Interviewer: The target is acyl carrier protein from Myxococcota, and the binder is an antibody Fv, with a heavy chain (HC) and a light chain (LC).
Target sequence: MTMTPAQARQRVAEALARVAPEIDLADVEDDVDLREELDIDSMDFRRFVIELCQALAVDIPEADYGRLATLGGAIEYVRERVASA
Starting binder sequence: VH: DVQLQESGPSLVKPSQTLSLTCSVTGDLRKIALLSWIRKFPGNRLEYMGYVDDDGDTVYNPSLKSRISITRDTSKNQYYLDLNSVTTEDTATYYCANDLEDYWGQGTLVTVSA VL: DIVLTQSPATLSVTPGNSVSLSCRASQSIYRSLHWYQQKSHESPRLLIKFADERLSGIPSRFSGSGSGTDFTLSINSVETEDFGMYFCQQDYRDLVTFGGGTKLEIK

Structure prediction before any mutation:
Amino acid sequence: MTMTPAQARQRVAEALARVAPEIDLADVEDDVDLREELDIDSMDFRRFVIELCQALAVDIPEADYGRLATLGGAIEYVRERVASA
Amino acid sequence: DVQLQESGPSLVKPSQTLSLTCSVTGDLRKIALLSWIRKFPGNRLEYMGYVDDDGDTVYNPSLKSRISITRDTSKNQYYLDLNSVTTEDTATYYCANDLEDYWGQGTLVTVSA
Amino acid sequence: DIVLTQSPATLSVTPGNSVSLSCRASQSIYRSLHWYQQKSHESPRLLIKFADERLSGIPSRFSGSGSGTDFTLSINSVETEDFGMYFCQQDYRDLVTFGGGTKLEIK
């Protein structure tokens, strides 16, 4: 089942909210680096990936973590991964 | 194992509203969103918009004041209304879930006085 | 508004030869670029989604590549059944658009 960009954005936002609830994603541009510009540390980033895996019932290999570095990248990765599952 | 079928008039007069129906049969779980797409003479495709499972819509900005996409989940039907048509709206209209590759056969609508 | 520019508009090829069709986006669409085939009197048929993911049942002579703004559909050893229109589509944002198409015809 293919998610729309809006559906994927909501799921990414929900996963981020579980690890960094202080972040308001409404004002975040797609190319913003989650770790450098939103101050998400490596532990919270790994927790974010775990939340995505669980919420979407997908597996995300560590080799793919670079694709999750930005909000836009994460949204498109989720769309692609769910469509391929 | 899902089937889409467009129905409605083949001829509409300028300034009237074009109204089409998409009927869905088979495994309805495979239709998470329903799109309307049209093909103009000359083989140009235009994405008109979609409605999703929550009833939320996204429309092509070029059509925004004229288009309405709705659904009736009790009848498994989706509707396209396009107001104030002109001859430039002459096209073959498809309903689809295009990324799951489910398409109706298409219906030609001619707008002519 | 994301514009997709397809080139060439028409591509003439002898069956057995290989071709590449180009699609260029006016801004980055990451990998949200999809390829469709439409033969005369048929509905569009999805070939490739997310730049390079071939759908089940699509022959392996079809392949896609690219990301960001520049995308390519390659057809190795074109067969007579491959002639028709090819469209790229982006759905990166809710503003879904199609390219103008490339007509693949027999030389």
């Amino acid at each position: 089942m293919t998610m729309t960009p809006a559906q994927a954005r909501q799921r990414v936002a929900e996963a981020l909210a579980r690890v960094a609830p202080e972040i308001d994603l409404a004002d975040v541009e797609d190319d913003v680096d989650l770790r450098e510009e939103l101050d998400i540390d490596s532990m919270d980033f790994r927790r974010f990936v775990i939340e995505l895996c669980q919420a979407l019932a997908v597996d995300i290999p560590e080799a793919d973590y670079g694709r999750l570095a930005t909000l836009g990248g994460a949204i498109e990765y989720v769309r692609e991964r769910v469509a391929s599952a | 194992d899902v089937q889409l079928q467009e129905s409605g008039p083949s001829l509409v007069k300028p300034s009237q509203t074009l109204s089409l129906t998409c009927s869905v049969t088979g495994d309805l779980r495979k239709i998470a969103l329903l799109s309307w797409i049209r093909k103009f003479p000359g083989n140009r495709l235009e994405y008109m918009g979609y409605v999703d499972d929550d009833g939320d819509t996204v429309y092509n900005p070029s059509l925004k004041s004229r288009i309405s996409i709705t659904r009736d989940t009790s009848k498994n039907q989706y509707y396209l209304d396009l107001n104030s048509v002109t001859t430039e709206d002459t096209a073959t209209y498809y309903c689809a879930n295009d990324l799951e590759d489910y398409w109706g056969q298409g219906t030609l609508v001619t707008v002519s006085a | 508004d994301i514009v997709l520019t397809q080139s060439p508009a028409t591509l003439s090829v002898t069956p057995g030869n290989s071709v590449s069709l180009s699609c260029r986006a006016s801004q980055s669409i990451y990998r949200s670029l999809h390829w469709y085939q439409q033969k005369s009197h048929e509905s569009p048929r999805l070939l490739i989604k997310f730049a390079d993911e071939r759908l089940s049942g699509i022959p392996s002579r079809f392949s896609g590549s690219g990301s960001g703004t520049d995308f390519t559909l390659s057809i190795n050893s074109v067969e007579t059944e491959d002639f028709g229109m090819y469209f790229c589509q982006q759905d990166y944002r809710d503003l879904v658009t199609f390219g103008g198409g490339t007509k693949l015809e027999i030389k």
All the structures and outcomes we discuss come from computation; none has been tested at the bench. The first variant carries one mutation, HC L33V, in CDR-H1. How does it compare with the parent sequence?

Designer: It ranks level with the parent sequence, so the parent stays as it is. Numbering, by the way, runs sequentially along each chain. HC Leu33 only grazes the target's Thr4, and HC Val33 does the same. Both side chains are greasy and differ little in size, which probably explains why so little changes.

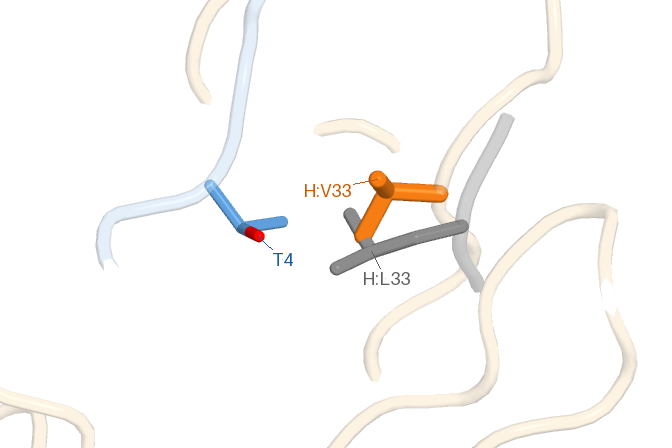
Close-up of HC L33V beside target Thr4, with the old side chain in gray, the new one in orange and the target's residues in blue. These views use one predicted model apiece and draw its polar contacts as dashes; the text goes by what most predictions agree on, which may be fewer bonds.

Interviewer: The next variant changes four light-chain positions: R31Y in CDR-L1, K49R in the framework, F50E in CDR-L2 and R93P in CDR-L3. What happens?

Designer: This variant is computed to be highly unfavorable, and the parent sequence is kept. In the parent, LC Arg31 forms a salt bridge with the target's Glu80, despite sitting near the like-charged Arg67. LC Arg93 pairs with Asp30 in the same way, with Arg9 close by. LC Phe50 lies against Thr2, Arg79, Glu80 and Ala83, while LC Lys49 just brushes Ala83. With the mutations in place, the model finds no placement it trusts. A likely contributor is charge: two positive partners for target acids are gone, and a new acid arrives near Glu80. The four effects cannot be separated.

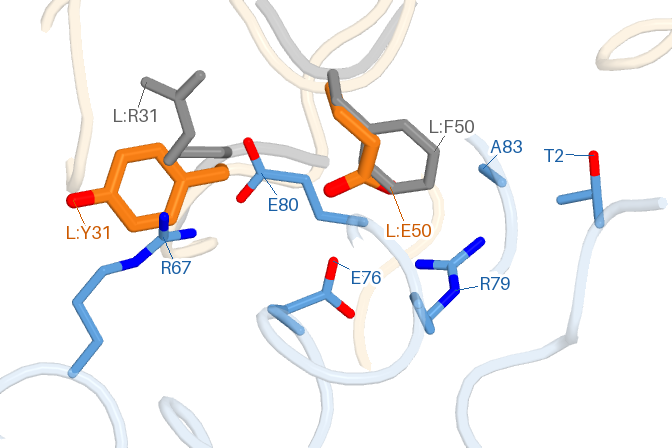
Close-up of LC F50E and R31Y, with target residues Thr2, Arg67, Glu76, Arg79, Glu80 and Ala83.

Interviewer: Now four mutations across both chains: HC A32S and L33P in CDR-H1, with LC Y92F and L95P in CDR-L3.

Designer: Together they are computed to be favorable, and this variant becomes the new parent sequence. HC Ala32 rests on the target's Met1, whereas HC Ser32 makes only light contact with Thr2. HC Pro33 now packs against Thr2 and Thr4, where leucine merely grazed Thr4. LC Tyr92 hydrogen-bonds to Asp30 and covers Glu76; LC Phe92 gives up that hydrogen bond but lies over Asp30, Gly72, Ile75 and Glu76. LC Pro95, like the leucine before it, has no lasting contact.

Elsewhere, HC Asp52 gains a hydrogen bond to Gln7, and the LC Tyr30 side chain gains one to the backbone of Asp30. LC Ser32 and LC Glu53 lose theirs to Glu76 and Ser84. Broader nonpolar contact may account for the gain, but no single mutation can take the credit.

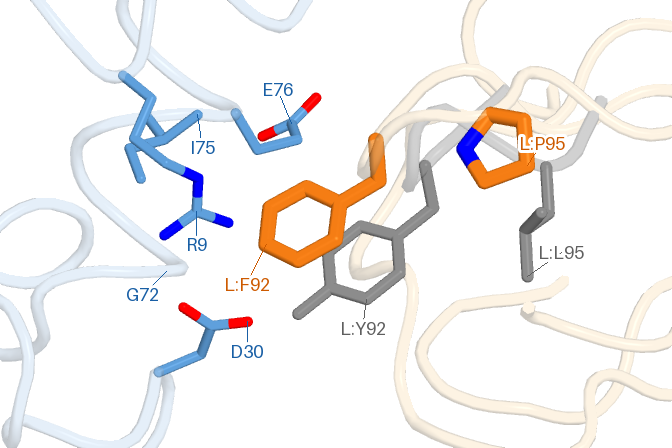
Close-up of LC Y92F and L95P, with target residues Arg9, Asp30, Gly72, Ile75 and Glu76.

Interviewer: From that new parent, the next variant combines HC P33N with LC S32E in CDR-L1, and F92L and V96M in CDR-L3.

Designer: It ranks far lower, so the parent sequence does not change. The parent has HC Pro33 against Thr2 and Thr4, LC Ser32 lightly touching Glu76 and Arg79, and LC Phe92 over Asp30, Gly72, Ile75 and Glu76. LC Val96 has no steady contact. The variant yields no reliable pose, so its new contacts cannot be read. One plausible problem is LC Glu32, which would bring a negative charge close to the target's Glu76. The group doesn't show how much each mutation matters.

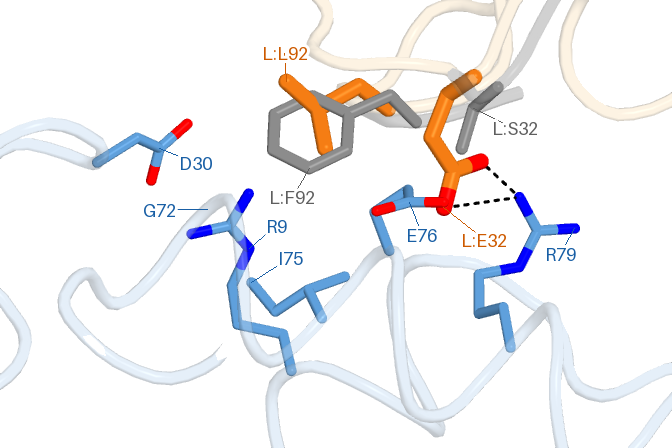
Close-up of LC F92L and S32E, with target residues Arg9, Asp30, Gly72, Ile75, Glu76 and Arg79.

Interviewer: Next is a single mutation in CDR-H2, HC D52N.

Designer: That one is predicted to bind more weakly, and the parent sequence stands. HC Asp52 hydrogen-bonds to the target's Gln7. HC Asn52 is almost the same size but uncharged, and it only skims Thr4 and Gln7. Since this is the sole change, the lower rank belongs to it, and the lost hydrogen bond is the probable reason.

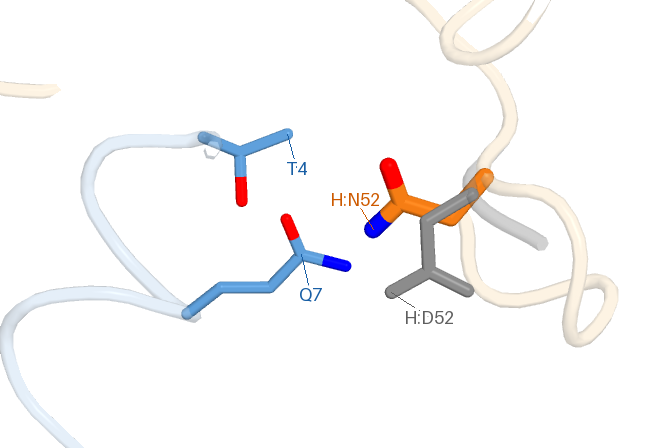
Close-up of HC D52N, with target residues Thr4 and Gln7.

Interviewer: The same position changes again, now to glycine: HC D52G and V58L in CDR-H2, HC E100Q in CDR-H3 and LC D91F in CDR-L3.

Designer: The combination is computed to be strongly unfavorable, and the parent is retained. LC Asp91 holds the target's Arg79 with a salt bridge and also with a hydrogen bond from its own backbone. HC Glu100 contacts Met1 and Thr2, HC Asp52 reaches Gln7, and HC Val58 makes no steady contact. No dependable pose emerges for the variant. LC Phe91 cannot supply the negative charge that pairs with Arg79, which may be a large part of the loss, though the other mutations are not ruled out.

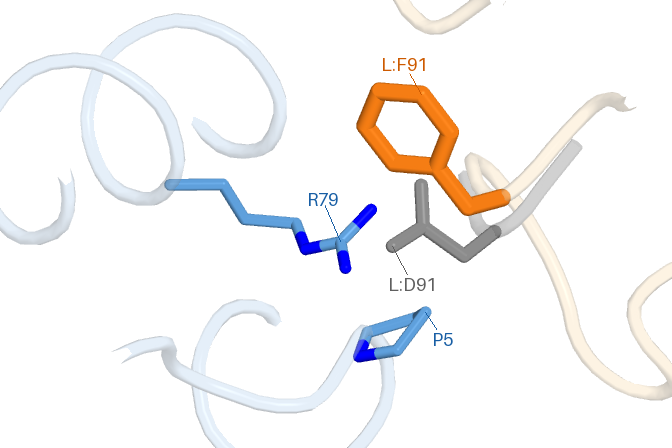
Close-up of LC D91F, with target residues Pro5 and Arg79.

Interviewer: Then a pair: HC D54E in CDR-H2 and LC S32A in CDR-L1.

Designer: The pair ranks higher, and it becomes the parent sequence from here on. The contacts give little reason for it. HC residue 54 has no steady target contact as either aspartate or glutamate. LC Ser32 lightly touches Glu76 and Arg79, while LC Ala32 touches only Glu76. LC Arg31 even stops packing against Glu76, though it keeps its salt bridge with Glu80. The gain is therefore unexplained, and it can't be assigned to either mutation.

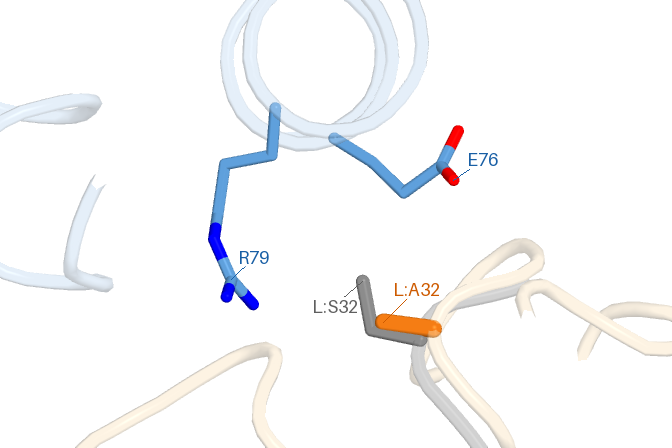
Close-up of LC S32A, with target residues Glu76 and Arg79.

Interviewer: Back to the heavy chain, with S32D in CDR-H1 and D52H in CDR-H2.

Designer: This variant is predicted to bind more weakly than the parent sequence, which remains in place. HC His52 keeps the hydrogen bond to Gln7 and packs on both Thr4 and Gln7. HC Ser32 brushes Met1 and Thr2, and HC Asp32 only Thr2. Nearby, HC Asp53 loses its own hydrogen bond to Gln7, while LC Arg31 regains packing on Glu76. With gains and losses this mixed, the contacts do not clearly explain the drop.

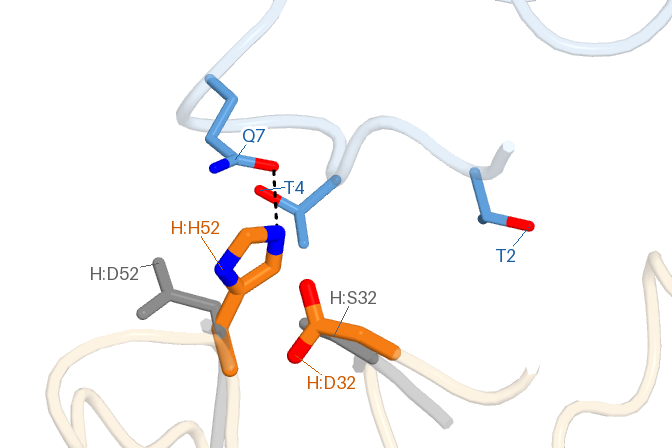
Close-up of HC D52H and S32D, with target residues Thr2, Thr4 and Gln7.

Interviewer: What about LC Y30F in CDR-L1 together with LC D94T in CDR-L3?

Designer: They rank far lower, so neither is carried forward. The LC Tyr30 side chain hydrogen-bonds to Thr70 and to the backbone of Asp30, and its ring covers Gly72, Gly73 and Glu76. LC Phe30 still packs well, and touches Asp30 and Asp31 too, but without the hydroxyl both hydrogen bonds disappear. LC Asp94 packs on Pro5; LC Thr94 makes no steady contact. The missing hydroxyl is a reasonable suspect, but the second mutation leaves some doubt.

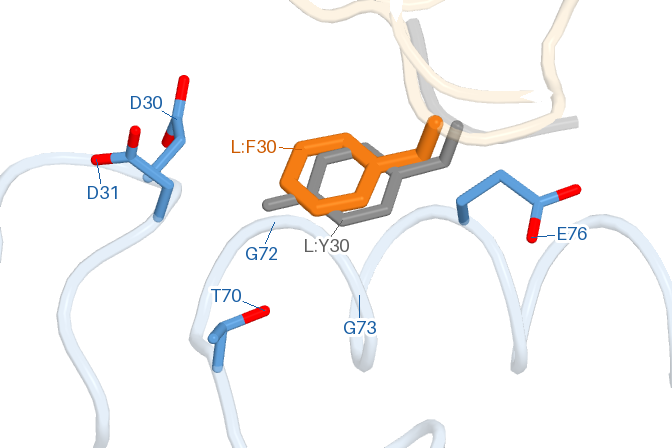
Close-up of LC Y30F, with target residues Asp30, Asp31, Thr70, Gly72, Gly73 and Glu76.

Interviewer: A group of four follows: HC D52H again, with LC D91Q, F92E and D94K in CDR-L3.

Designer: Computed to be very unfavorable, this group leaves the parent sequence unchanged. It replaces the LC Asp91 that pairs with Arg79, the LC Phe92 that covers Asp30, Gly72, Ile75 and Glu76, and the LC Asp94 that sits on Pro5. The model gives no trustworthy pose. Charge again offers a likely reason: LC Gln91 is neutral opposite Arg79, and LC Glu92 brings an acid towards Asp30 and Glu76. The individual shares remain unknown.

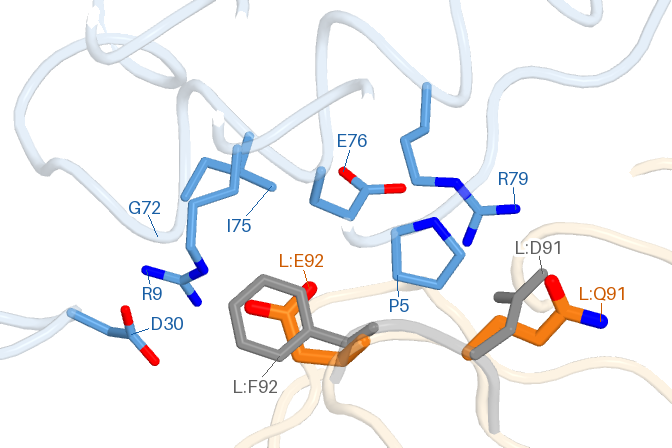
Close-up of LC F92E and D91Q laid onto the earlier design's pose, with target residues Pro5, Arg9, Asp30, Gly72, Ile75, Glu76 and Arg79.

Interviewer: Now four light-chain mutations: R31H, K49I, F50D and R93D.

Designer: The variant ranks far below the parent sequence, which is kept. The parent's LC Arg31–Glu80 and LC Arg93–Asp30 salt bridges are both at stake, as is LC Phe50's packing on Arg79, Glu80 and Ala83. Again the predicted pose is too uncertain to read. Two new acids, LC Asp50 near Glu80 and LC Asp93 near Asp30, would be expected to repel the target, but the mutations were not separated.

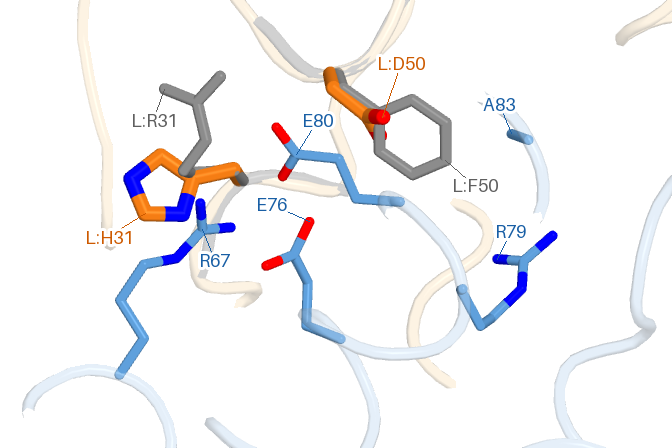
Close-up of LC F50D and R31H laid onto the earlier design's pose, with target residues Arg67, Glu76, Arg79, Glu80 and Ala83.

Interviewer: And HC Y50F in CDR-H2, with LC I29F, F50H and R93I?

Designer: Predicted to bind much more weakly, this variant is dropped. HC Tyr50 packs on Thr4, and LC Ile29 lightly touches Glu76. LC Phe50 and LC Arg93 have the larger roles already described. No firm pose is available for the replacements. LC Ile93 has no charge to offer Asp30, which probably hurts, but that accounts for only one of four changes.

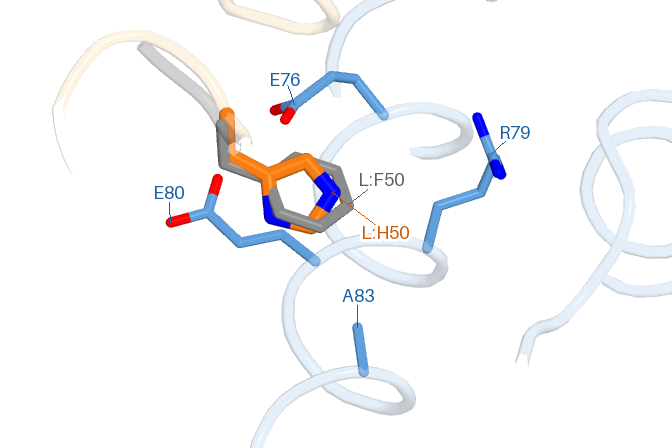
Close-up of LC F50H laid onto the earlier design's pose, with target residues Glu76, Arg79, Glu80 and Ala83.

Interviewer: A smaller set next: LC F50T in CDR-L2 and D94E in CDR-L3.

Designer: Even so, the pair is computed to be far less favorable, and the parent stays. This time the pose is readable. LC Thr50 touches only Glu80, losing Arg79 and Ala83. LC Glu94 still packs on Pro5, and its side chain adds a hydrogen bond to the backbone of Ala6. LC Asp91 no longer packs on Arg79. The loss of a large aromatic surface at LC position 50 seems the likelier cause, but the pair cannot prove it.

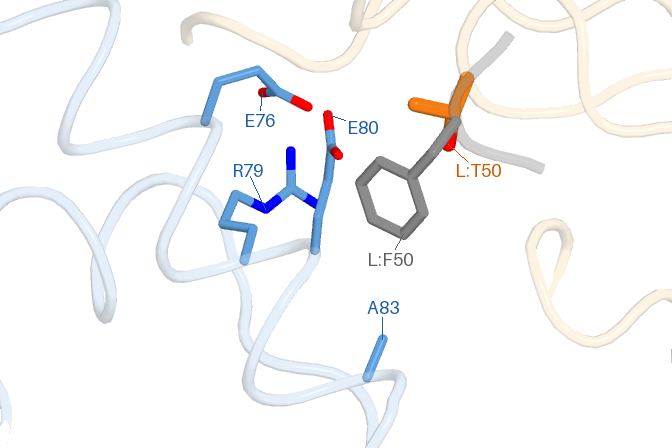
Close-up of LC F50T, with target residues Glu76, Arg79, Glu80 and Ala83.

Interviewer: How does the pair LC R31L and F92M do?

Designer: It ranks far lower, and the parent sequence is unchanged. LC Leu31 cannot form the salt bridge that LC Arg31 makes with Glu80, a plausible source of the loss. LC Met92 replaces the ring over Asp30, Gly72, Ile75 and Glu76 with a flexible chain. The pose is unreliable, so the two effects stay entangled.

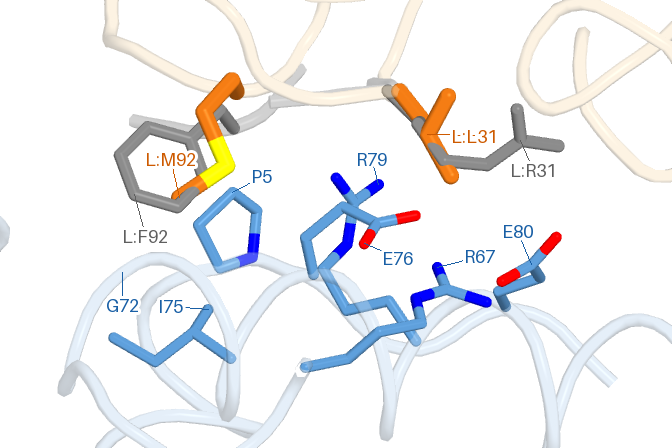
Close-up of LC F92M and R31L, with target residues Pro5, Arg67, Gly72, Ile75, Glu76, Arg79 and Glu80.

Interviewer: The next variant has HC Y50T, with LC A32H, F50R and D94W.

Designer: It is computed to be heavily unfavorable and isn't adopted. The parent contacts affected are HC Tyr50 on Thr4, LC Ala32 brushing Glu76, LC Phe50 on Arg79, Glu80 and Ala83, and LC Asp94 on Pro5. The new side chains have no confident placement. LC Arg50 would put a positive charge near Arg79, a possible penalty, although Glu80 is also close. The contacts settle nothing further.

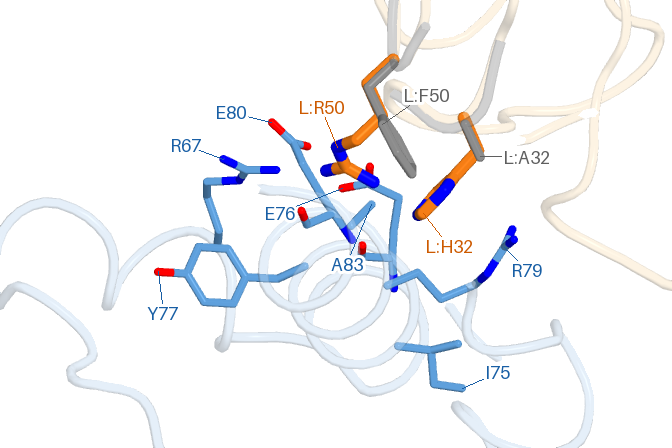
Close-up of LC F50R and A32H laid onto the earlier design's pose, with target residues Arg67, Ile75, Glu76, Tyr77, Arg79, Glu80 and Ala83.

Interviewer: Here the charges are conserved: LC R31K and R93K, alongside LC F50L and HC S32T.

Designer: The variant still ranks far lower, and the parent sequence holds. Both lysines keep their salt bridges, LC Lys31 with Glu80 and LC Lys93 with Asp30. LC Leu50, however, packs only on Arg79. On the heavy chain, Pro33 loses Thr2, Tyr50 loses Thr4 and Asp52 loses its hydrogen bond to Gln7, while Glu100 gains contacts with Met1 and Thr2. Keeping the charges is evidently not enough in this combination; the smaller LC Leu50 may be part of the reason.

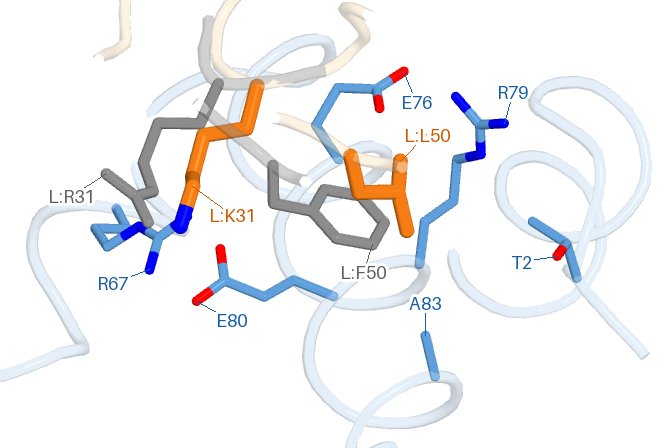
Close-up of LC F50L and R31K, with target residues Thr2, Arg67, Glu76, Arg79, Glu80 and Ala83.

Interviewer: LC position 30 returns, alone this time, as Y30E.

Designer: This single mutation is predicted to bind far more weakly, so the parent keeps its tyrosine. LC Glu30 still packs on Gly73 and Glu76, but loses Gly72 and both hydrogen bonds, to Thr70 and to the backbone of Asp30. LC Asp91 and LC Asp94 also lose packing, on Arg79 and Pro5. An acid this close to Glu76 is a poor match in charge, which probably adds to the loss.

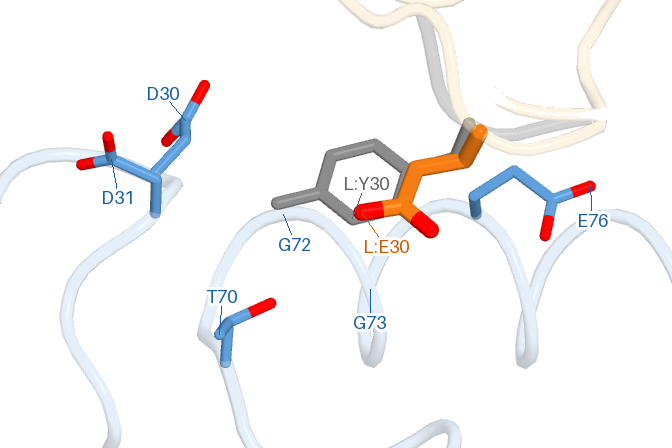
Close-up of LC Y30E, with target residues Asp30, Asp31, Thr70, Gly72, Gly73 and Glu76.

Interviewer: And LC F92L, also on its own?

Designer: By itself it ranks higher, and it is carried forward. LC Leu92 keeps the packing on Gly72, Ile75 and Glu76 and gives up only Asp30, while LC Arg31 packs on Glu76 again. A compact greasy side chain appears to suit this patch. The same mutation sat in an earlier unfavorable group, so its companions there, or the combination, are the likelier problem.

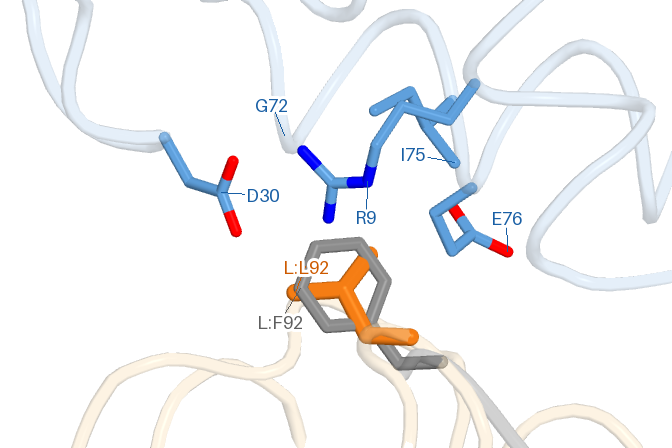
Close-up of LC F92L, with target residues Arg9, Asp30, Gly72, Ile75 and Glu76.

Interviewer: Which sequence is the overall best?

Designer: The one that has just taken over as parent. It ranks far higher than the starting sequence and differs from it by HC A32S, L33P and D54E, and LC S32A, Y92L and L95P.
Final binder sequence: VH: DVQLQESGPSLVKPSQTLSLTCSVTGDLRKISPLSWIRKFPGNRLEYMGYVDDEGDTVYNPSLKSRISITRDTSKNQYYLDLNSVTTEDTATYYCANDLEDYWGQGTLVTVSA VL: DIVLTQSPATLSVTPGNSVSLSCRASQSIYRALHWYQQKSHESPRLLIKFADERLSGIPSRFSGSGSGTDFTLSINSVETEDFGMYFCQQDLRDPVTFGGGTKLEIK

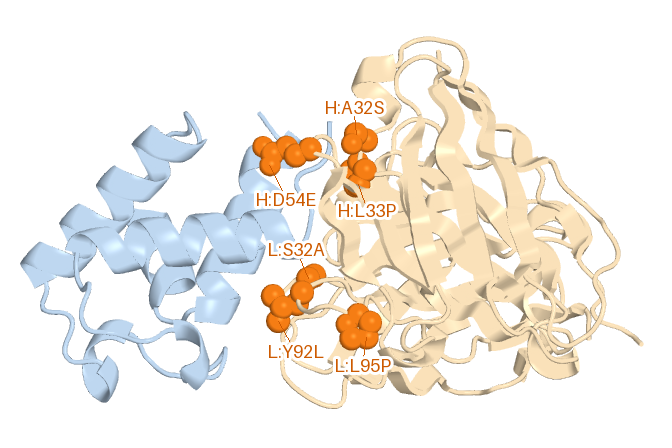
The whole final complex, with the target in pale blue, the binder in pale orange and the side chains that differ from the start as orange spheres.

Interviewer: So what does this target want from a binder?

Designer: The predictions favor a light chain that matches the target's charges around a nonpolar patch. LC Tyr30 is the clearest case: it needs both its ring and its hydroxyl. Glutamate fails there alone, and phenylalanine fails in a pair. LC position 92 wants a nonpolar side chain over Gly72, Ile75 and Glu76, and leucine is favored over phenylalanine.

LC Arg31 and Arg93 face Glu80 and Asp30, and LC Asp91 faces Arg79, so the predictions favor keeping those charges. LC Phe50 is best left large and aromatic: all six replacements sit in variants that rank far lower. None of these four positions was tested alone, so that advice is provisional. So is keeping LC Asp94 on Pro5.

On the heavy chain, Asp52 should stay to hold Gln7, since asparagine alone ranks lower. Pro33, against Thr2 and Thr4, arrived in a favorable group, and Tyr50 is best kept, though neither was isolated.

Above all, avoid placing new acids beside Asp30, Glu76 or Glu80. LC Y30E shows that cost on its own, and the grouped variants are consistent with it.